User: The target is a carboxypeptidase regulatory-like domain-containing protein from a Flavobacteriales bacterium: MIGQPLKQNTMMKMRTGSVLTLLAAALLWGCTKEAGDGGKAEITGTVLRQDVNAGGSPLGAPYPFQEARVYIVYGDHATYDDDIRTGPDGKYSFRWLRKGDYTLYTYSECNCPGKTEALSAKVTVGDNKDVVTVPVFTALNY

The starting binder is a nanobody: DVQLQASGGGSVQAGGSLRLSCVASQNVFVNYIAGWYRQVPGSQRERVALITRTMIMYAGSVEGRFTISRDNAKNSIYLQMNNLKPEDSAVYYCRAENKEVYWGQGTQVTVSS

A model of the two together, with the target as the first chain:
Amino acid sequence: MIGQPLKQNTMMKMRTGSVLTLLAAALLWGCTKEAGDGGKAEITGTVLRQDVNAGGSPLGAPYPFQEARVYIVYGDHATYDDDIRTGPDGKYSFRWLRKGDYTLYTYSECNCPGKTEALSAKVTVGDNKDVVTVPVFTALNY
Amino acid sequence: DVQLQASGGGSVQAGGSLRLSCVASQNVFVNYIAGWYRQVPGSQRERVALITRTMIMYAGSVEGRFTISRDNAKNSIYLQMNNLKPEDSAVYYCRAENKEVYWGQGTQVTVSS
């Protein structure tokens, strides 16, 4: 039963232990800061448009905002990393994302300085395969 | 043309505090995406704190120690930095965005052990 120890035993055990230690350290570092491309996660959402009068009161129901531009910021990056335009149904999707934190924004008209403001959301992807739905953005149209 | 002027940087010991100020030439901080960003030489500029009309966010590394605020009467935003650490040493920039992006000139923060 123990009569023939495998020759690989001595070298494999010591080297395997060292490799496992290095891999564990690398995994810990990678898990904590890597929002961005290179995963299988998806962030998806919808942009609606709401017509309003000069006082901001709704005129009719909201409808899909086709060709709205939605921006995504990976983690704490200084500027957006990607943008996409919504389809005819007002939907958008950012795919191939890693777990991590993201900021999404799109522009709305407002009765405010510069006449536009950003609608923003913080989104956390908890797993590299998640599909995360952003709360609906409703952009005003004066 | 929006012009931003950042100030308030300096040298402090670890555990100390600084307050940064950013003054805008126009009343942009009411509704623009605004914030504080920092850059260490050789690295990309990173977001530290962001303020919009309805939302405030912080980088995880500064949450609980830094506070962004706004004074619309003075066209200004501020960054109160408490319990400073050597890793907070950087050039700090203010930024405002409303379709176009405006950056202030940097102000150096140096935290020594």

How does it sit?

Model: Across several target strands and neighboring loops. Every structure and outcome here is computed, not measured, and numbering is sequential along each chain.

In CDR1, Asn31 meets the target loop at Cys112 and Pro113, while Ile33 rests on target Tyr105 and Ala118. In CDR2, Arg53 forms a salt bridge with target Glu117, Met55 lies against target Ser120, and Met57 against target Thr103 and Lys122. CDR3 reaches target Tyr105, Tyr107 and Thr116. Framework residues Tyr37 and Arg47 meet the target loop from Gly75 to Ala78.

User: Binder Thr52, in CDR2, only grazes target Ser120. Does Thr52Val improve affinity?

Model: No, predicted affinity is far poorer, with no reliable pose. Valine has nearly threonine's shape but lacks its hydroxyl, so that group may matter more than the light contact suggests.

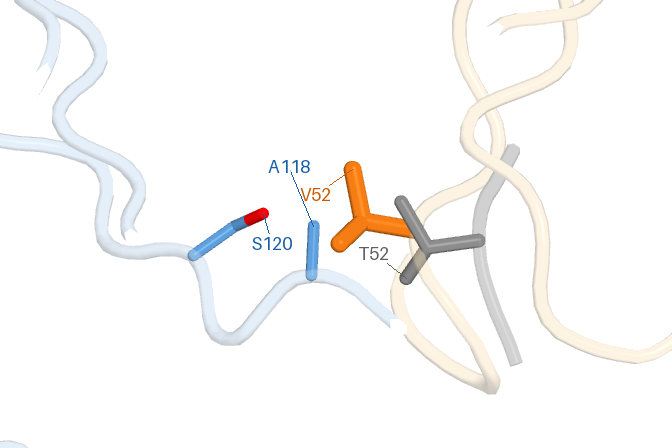
Thr52Val on the parent's pose near target Ala118 and Ser120, with the old side chain gray, the new one orange and target residues blue. In every panel, a dashed line is a polar contact in that particular model; a bond that most other predictions lack is treated as absent in the text.

User: I'm worried Asn31Phe, Tyr32Trp and Met55Leu might wreck binding. Asn31 hydrogen-bonds to the target backbone at Pro113 and Thr116, Tyr32 brushes target Pro113 and Gly114, and Met55 touches target Ser120. Should I be?

Model: No, they should enhance it, by prediction, and this becomes the parent sequence. Phe31 packs against target Cys112, Pro113 and Glu117 and makes a backbone hydrogen bond with Ala118. Trp32 lies on target Pro113 and bonds to its backbone, and Leu55 spans target Ser120 to Lys122. The pose shifts: Thr52 gains a hydrogen bond to target Ser120, while Arg47 loses its salt bridge with target Asp76. Broader nonpolar packing probably helps, though no single mutation can be credited.

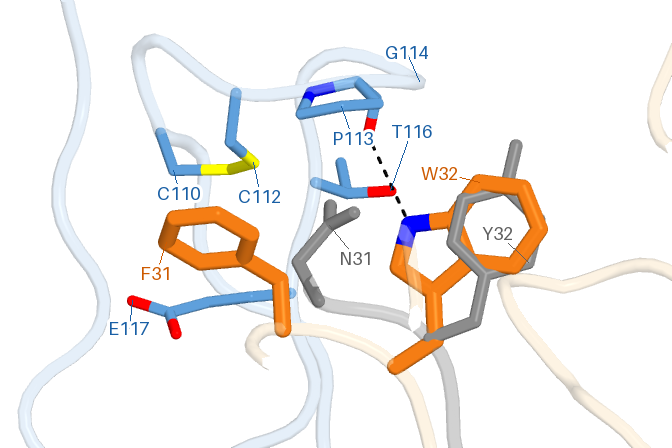
Asn31Phe and Tyr32Trp beside target Cys112, Pro113 and Glu117.

User: Thr52 now bonds to target Ser120, Tyr58 in CDR2 skims target Asp76, and Lys99 in CDR3 lies on target Tyr107. Does the Thr52Asp, Tyr58Pro, Lys99Phe variant bind less or more avidly than the parent sequence?

Model: Much less avidly, the model predicts, and it finds no convincing pose. Aspartate may bury a charge and proline may distort the backbone, but the effects cannot be separated.

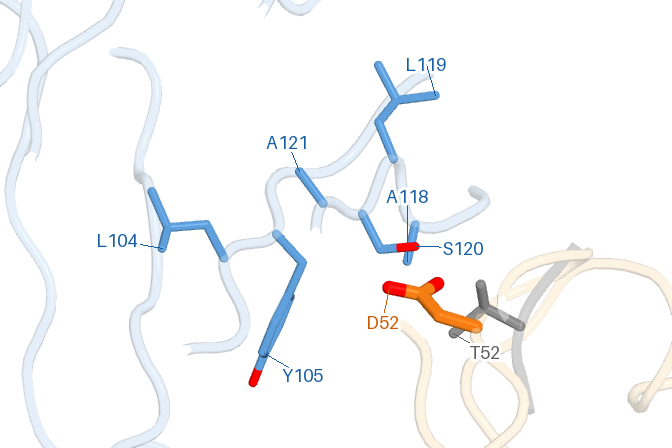
Thr52Asp on the parent's pose, near target Tyr105, Ala118 and Ser120.

User: Val28, in CDR1, just reaches target Pro113. Does Val28Ile give better affinity?

Model: No, computed affinity is about equal, so the parent sequence stays. The longer isoleucine does settle against the proline, apparently adding too little to matter.

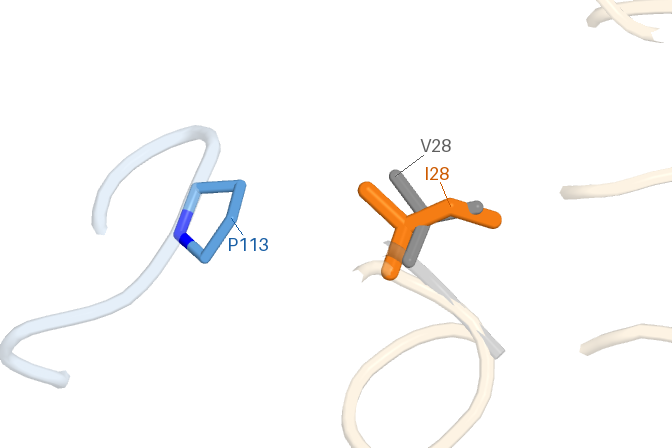
Val28Ile beside target Pro113.

User: Should I worry about Thr52Asp, Arg53Ser and Ala59Leu? In CDR2, Thr52 bonds to target Ser120, Arg53 pairs with target Glu117, and Ala59 hardly touches target Asp76.

Model: Yes, binding is predicted to worsen sharply, with no dependable pose. Removing a positive charge and adding a negative one near the target's glutamate is a plausible cause.

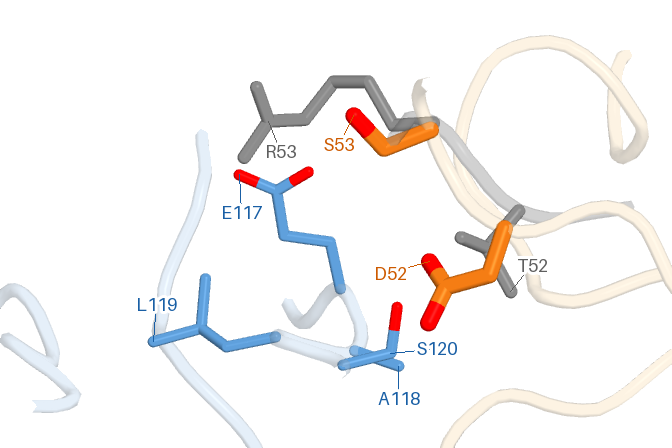
Thr52Asp and Arg53Ser on the parent's pose, near target Glu117 and Ser120.

User: Phe31 covers target Cys112, Pro113 and Glu117, Tyr58 skims target Asp76, and Arg95 in CDR3 brushes target Ala78 and Thr79. Is binding less or more avid with Phe31Leu, Tyr58Lys and Arg95Tyr?

Model: Far less avid in the prediction, which settles on no pose. Leucine may cover the loop less well than a flat ring, though either other mutation could be responsible.

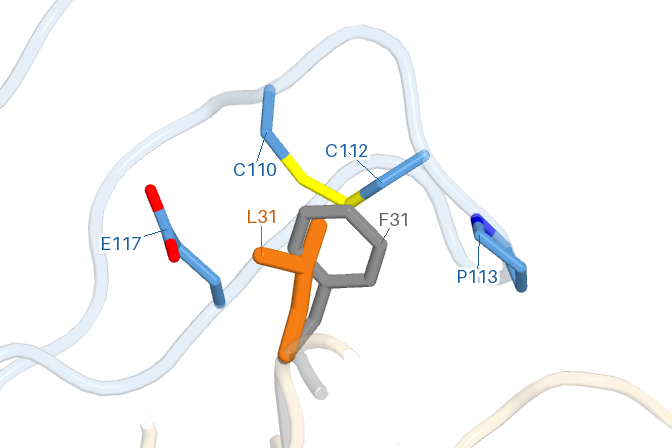
Phe31Leu on the parent's pose, near target Cys112, Pro113 and Glu117.

User: Does Phe31Leu with Thr52Ile and Tyr58Arg raise affinity? The old residues meet the target's Pro113 loop, Ser120 and, faintly, Asp76.

Model: No, expected affinity is much poorer, and the pose is uncertain. Isoleucine, like valine, lacks the hydroxyl that bonds to target Ser120, which may be enough to explain it.

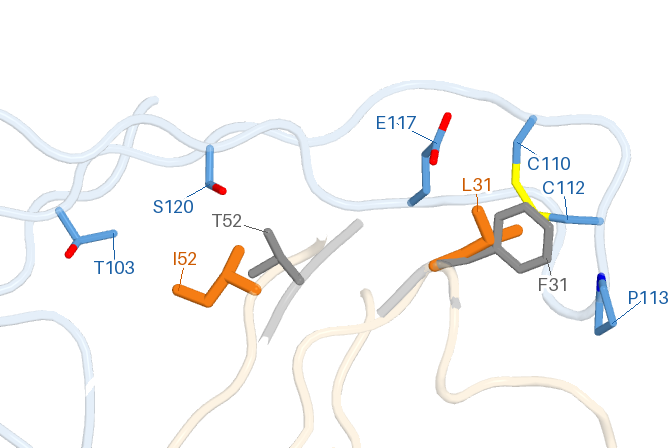
Phe31Leu and Thr52Ile with target Cys112, Pro113, Glu117 and Ser120.

User: Could Arg53Lys, Leu55Thr and Glu97Gln wreck binding? Arg53 pairs with target Glu117, Leu55 spans target Ser120 to Lys122, and Glu97 in CDR3 hydrogen-bonds to target Tyr105 and Tyr107.

Model: Yes, a large loss is predicted. Lys53 keeps the salt bridge and Gln97 the hydrogen bonds, but Gln97 no longer packs on target Tyr105, and Thr55 scarcely reaches target Ser120. Phe31 loses its contacts with target Glu117 and Ala118, and Asn98 swaps its bond to target Thr116 for a backbone bond to Tyr107. Preserving the polar pairs seems insufficient when the packing loosens.

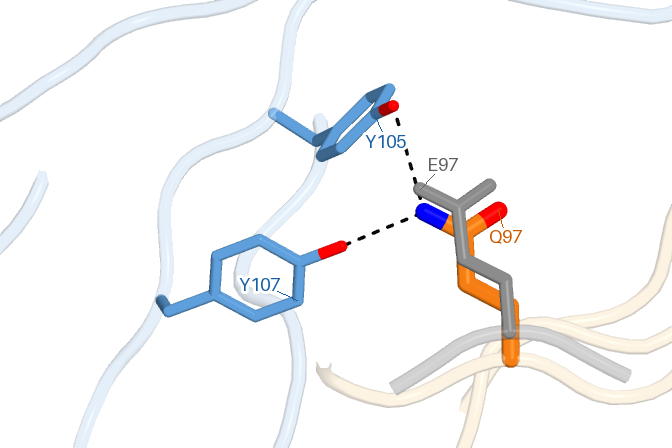
Glu97Gln with target Tyr105 and Tyr107.

User: Lys99 lies against target Tyr107 and bonds to it through its own backbone. Does the Lys99Gly variant bind less or more avidly?

Model: Much less avidly, as modelled. The backbone bond survives but the packing goes. Trp32 gains a bond to the backbone of target Thr116, while Arg47 loses bonds to target Asp76 and Thr103, and Asn98 its bond to Thr116. Lysine's long side chain probably steadies CDR3 on the tyrosine, whereas glycine leaves it flexible.

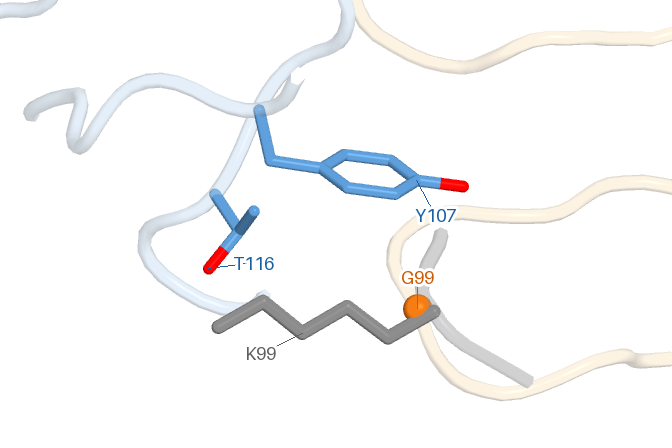
Lys99Gly with target Tyr107 and Thr116.

User: Leu55 rests along target Ser120 to Lys122, Glu97 bonds to target Tyr105 and Tyr107, and Lys99 lies on the latter. Do Leu55Trp, Glu97Pro and Lys99Tyr improve affinity?

Model: No, predicted affinity drops steeply, without a credible pose. Proline cannot make glutamate's hydrogen bonds, and the new rings may crowd the interface.

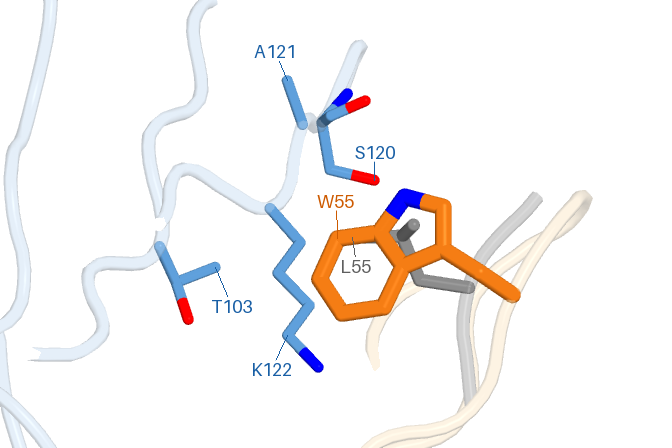
Leu55Trp on the parent's pose, near target Thr103, Ser120 and Lys122.

User: Is there reason to worry about Phe31Asp, Ile33Leu and Leu55Ala? The old residues pack on the target at Pro113, at Tyr105 and Ala118, and around Ser120, respectively.

Model: Yes, binding is predicted to be far worse, and no pose is trustworthy. Aspartate would put a negative charge near target Glu117, and alanine would remove much of leucine's packing surface. The result cannot be pinned on any one mutation.

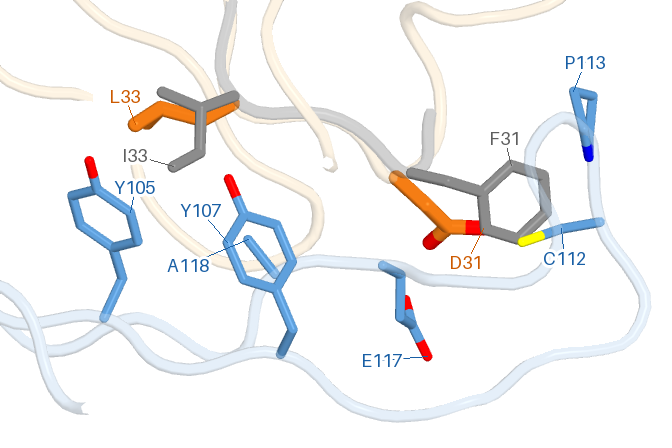
Phe31Asp and Ile33Leu on the parent's pose, near target Tyr105, Pro113, Glu117 and Ala118.

User: Leu55 meets target Ser120 to Lys122, Tyr58 skims target Asp76, and Asn98 in CDR3 bonds to target Thr116. Is the Leu55Phe, Tyr58Phe, Asn98Gln variant less or more avid?

Model: Far less avid by computation, with no firm pose to explain why. Phenylalanine may be too bulky at 55, or glutamine too long for asparagine's hydrogen bond.

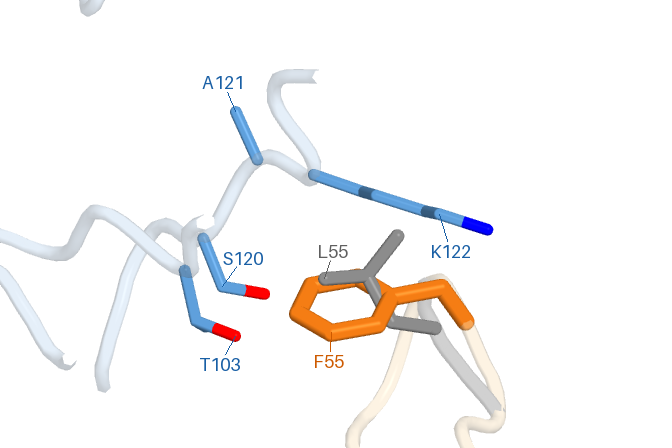
Leu55Phe on the parent's pose, near target Ser120, Ala121 and Lys122.

User: Ile33 sits on target Tyr105 and Ala118. Does Ile33Leu alone give better affinity?

Model: Yes, predicted affinity is better, and this is the new parent sequence. Leu33 touches the same residues, so the contacts don't explain the gain; branching farther from the backbone may simply fit better. The earlier loss in a variant carrying Ile33Leu therefore probably came from the accompanying mutations.

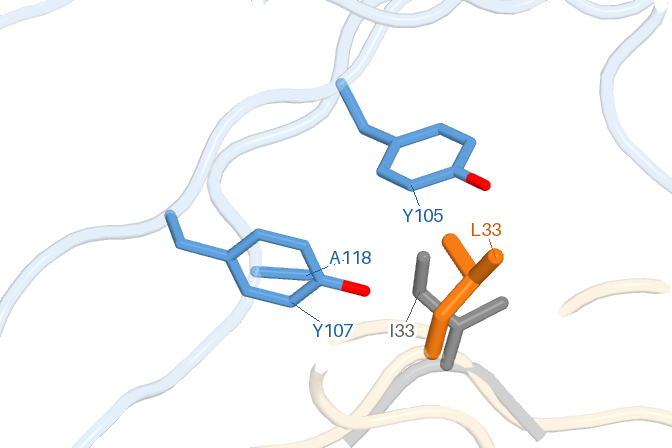
Ile33Leu with target Tyr105, Tyr107 and Ala118.

User: Should I worry about Val28Ile, Val30Glu and Ala34Thr in CDR1? Val28 grazes target Pro113, and the others make no lasting target contact.

Model: No, binding is expected to improve, and all three join the parent sequence. Ile28 packs on target Pro113, and Asn98 gains a bond to the backbone of target Thr116. Glu30 and Thr34 still make no steady contact. Val28Ile alone made little difference earlier, so an indirect effect on loop shape is possible, but the credit stays with the set.

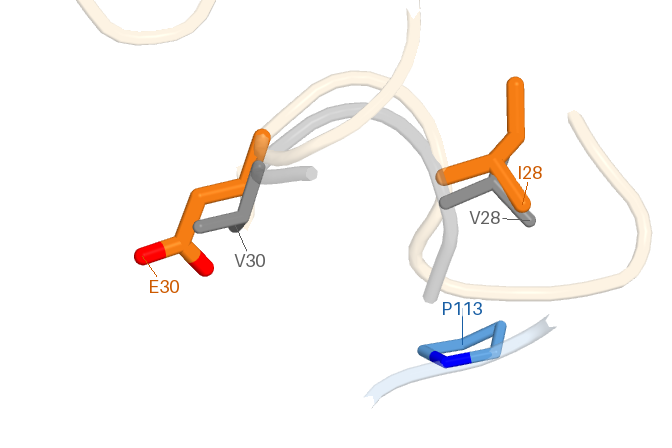
Val28Ile and Val30Glu, with target Pro113.

User: Glu97 bonds to target Tyr105 and Tyr107 and packs against the former. Does Glu97Trp bind less or more avidly?

Model: Much less avidly, the prediction says. Trp97 keeps those same contacts, so they don't account for the loss. A compact, charged carboxylate may suit the tyrosine hydroxyls best, which also fits the poor variants containing glutamine or proline here.

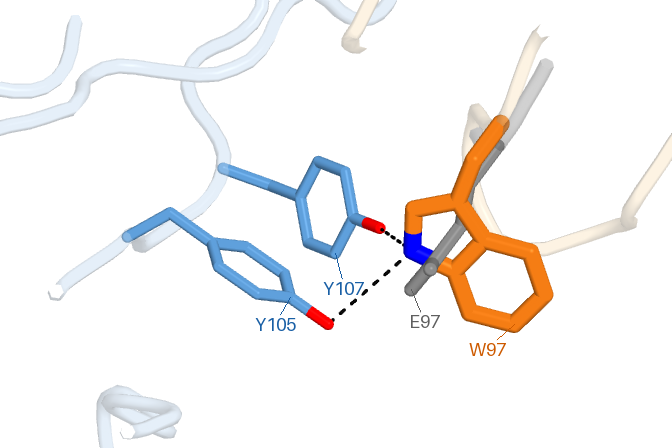
Glu97Trp with target Tyr105 and Tyr107.

User: Asn27 in CDR1 brushes target Pro113, Leu33 packs on target Tyr105 and Ala118, and Lys99 on target Tyr107. Do Asn27Gln, Leu33Asn and Lys99Ser improve affinity?

Model: No, modelled affinity is far poorer, with no reliable pose. Asparagine brings a polar group to a nonpolar contact, and serine, like glycine, is probably too short to cover the tyrosine.

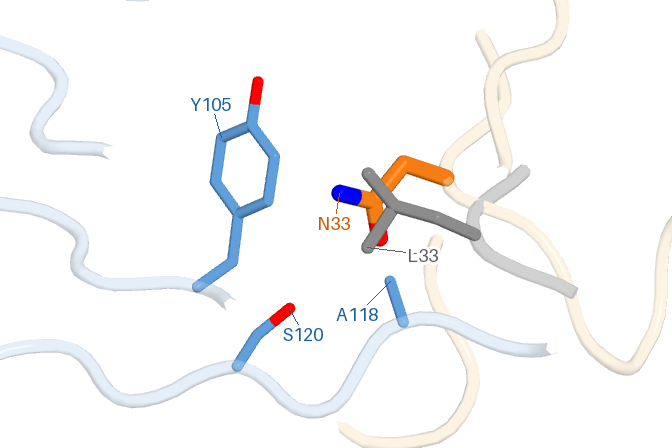
Leu33Asn with target Tyr105, Ala118 and Ser120.

User: Which design is best overall?

Model: The one carrying Val28Ile, Val30Glu, Asn31Phe, Tyr32Trp, Ile33Leu, Ala34Thr and Met55Leu. It is predicted to bind far better than the start, with a confidently modelled interface: DVQLQASGGGSVQAGGSLRLSCVASQNIFEFWLTGWYRQVPGSQRERVALITRTLIMYAGSVEGRFTISRDNAKNSIYLQMNNLKPEDSAVYYCRAENKEVYWGQGTQVTVSS

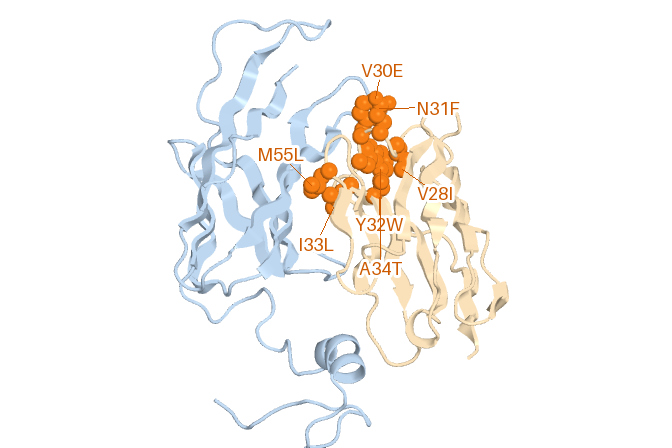
The whole final complex, with the target pale blue, the binder pale orange and side chains that differ from the start as orange spheres.

User: What does this target want from a binder?

Model: The predictions favor aromatic residues at binder positions 31 and 32 against the target's Pro113 loop, leucine at 33 on target Tyr105 and Ala118, and a medium-sized nonpolar residue such as leucine at 55 along target Ser120 to Lys122.

They also favor keeping Thr52's hydroxyl for target Ser120, a positive charge at 53 for target Glu117, Glu97 for target Tyr105 and Tyr107, Asn98 for target Thr116, and Lys99's long side chain on Tyr107. Tyr37, Arg47 and Met57 contact the target throughout but are untested.

The clearest things to avoid are valine at 52, tryptophan at 97 and glycine at 99, each a large predicted loss on its own. Replacing Phe31, Leu55 or Tyr58, or making position 33 polar, also looks unfavorable, though that evidence comes only from combined mutations.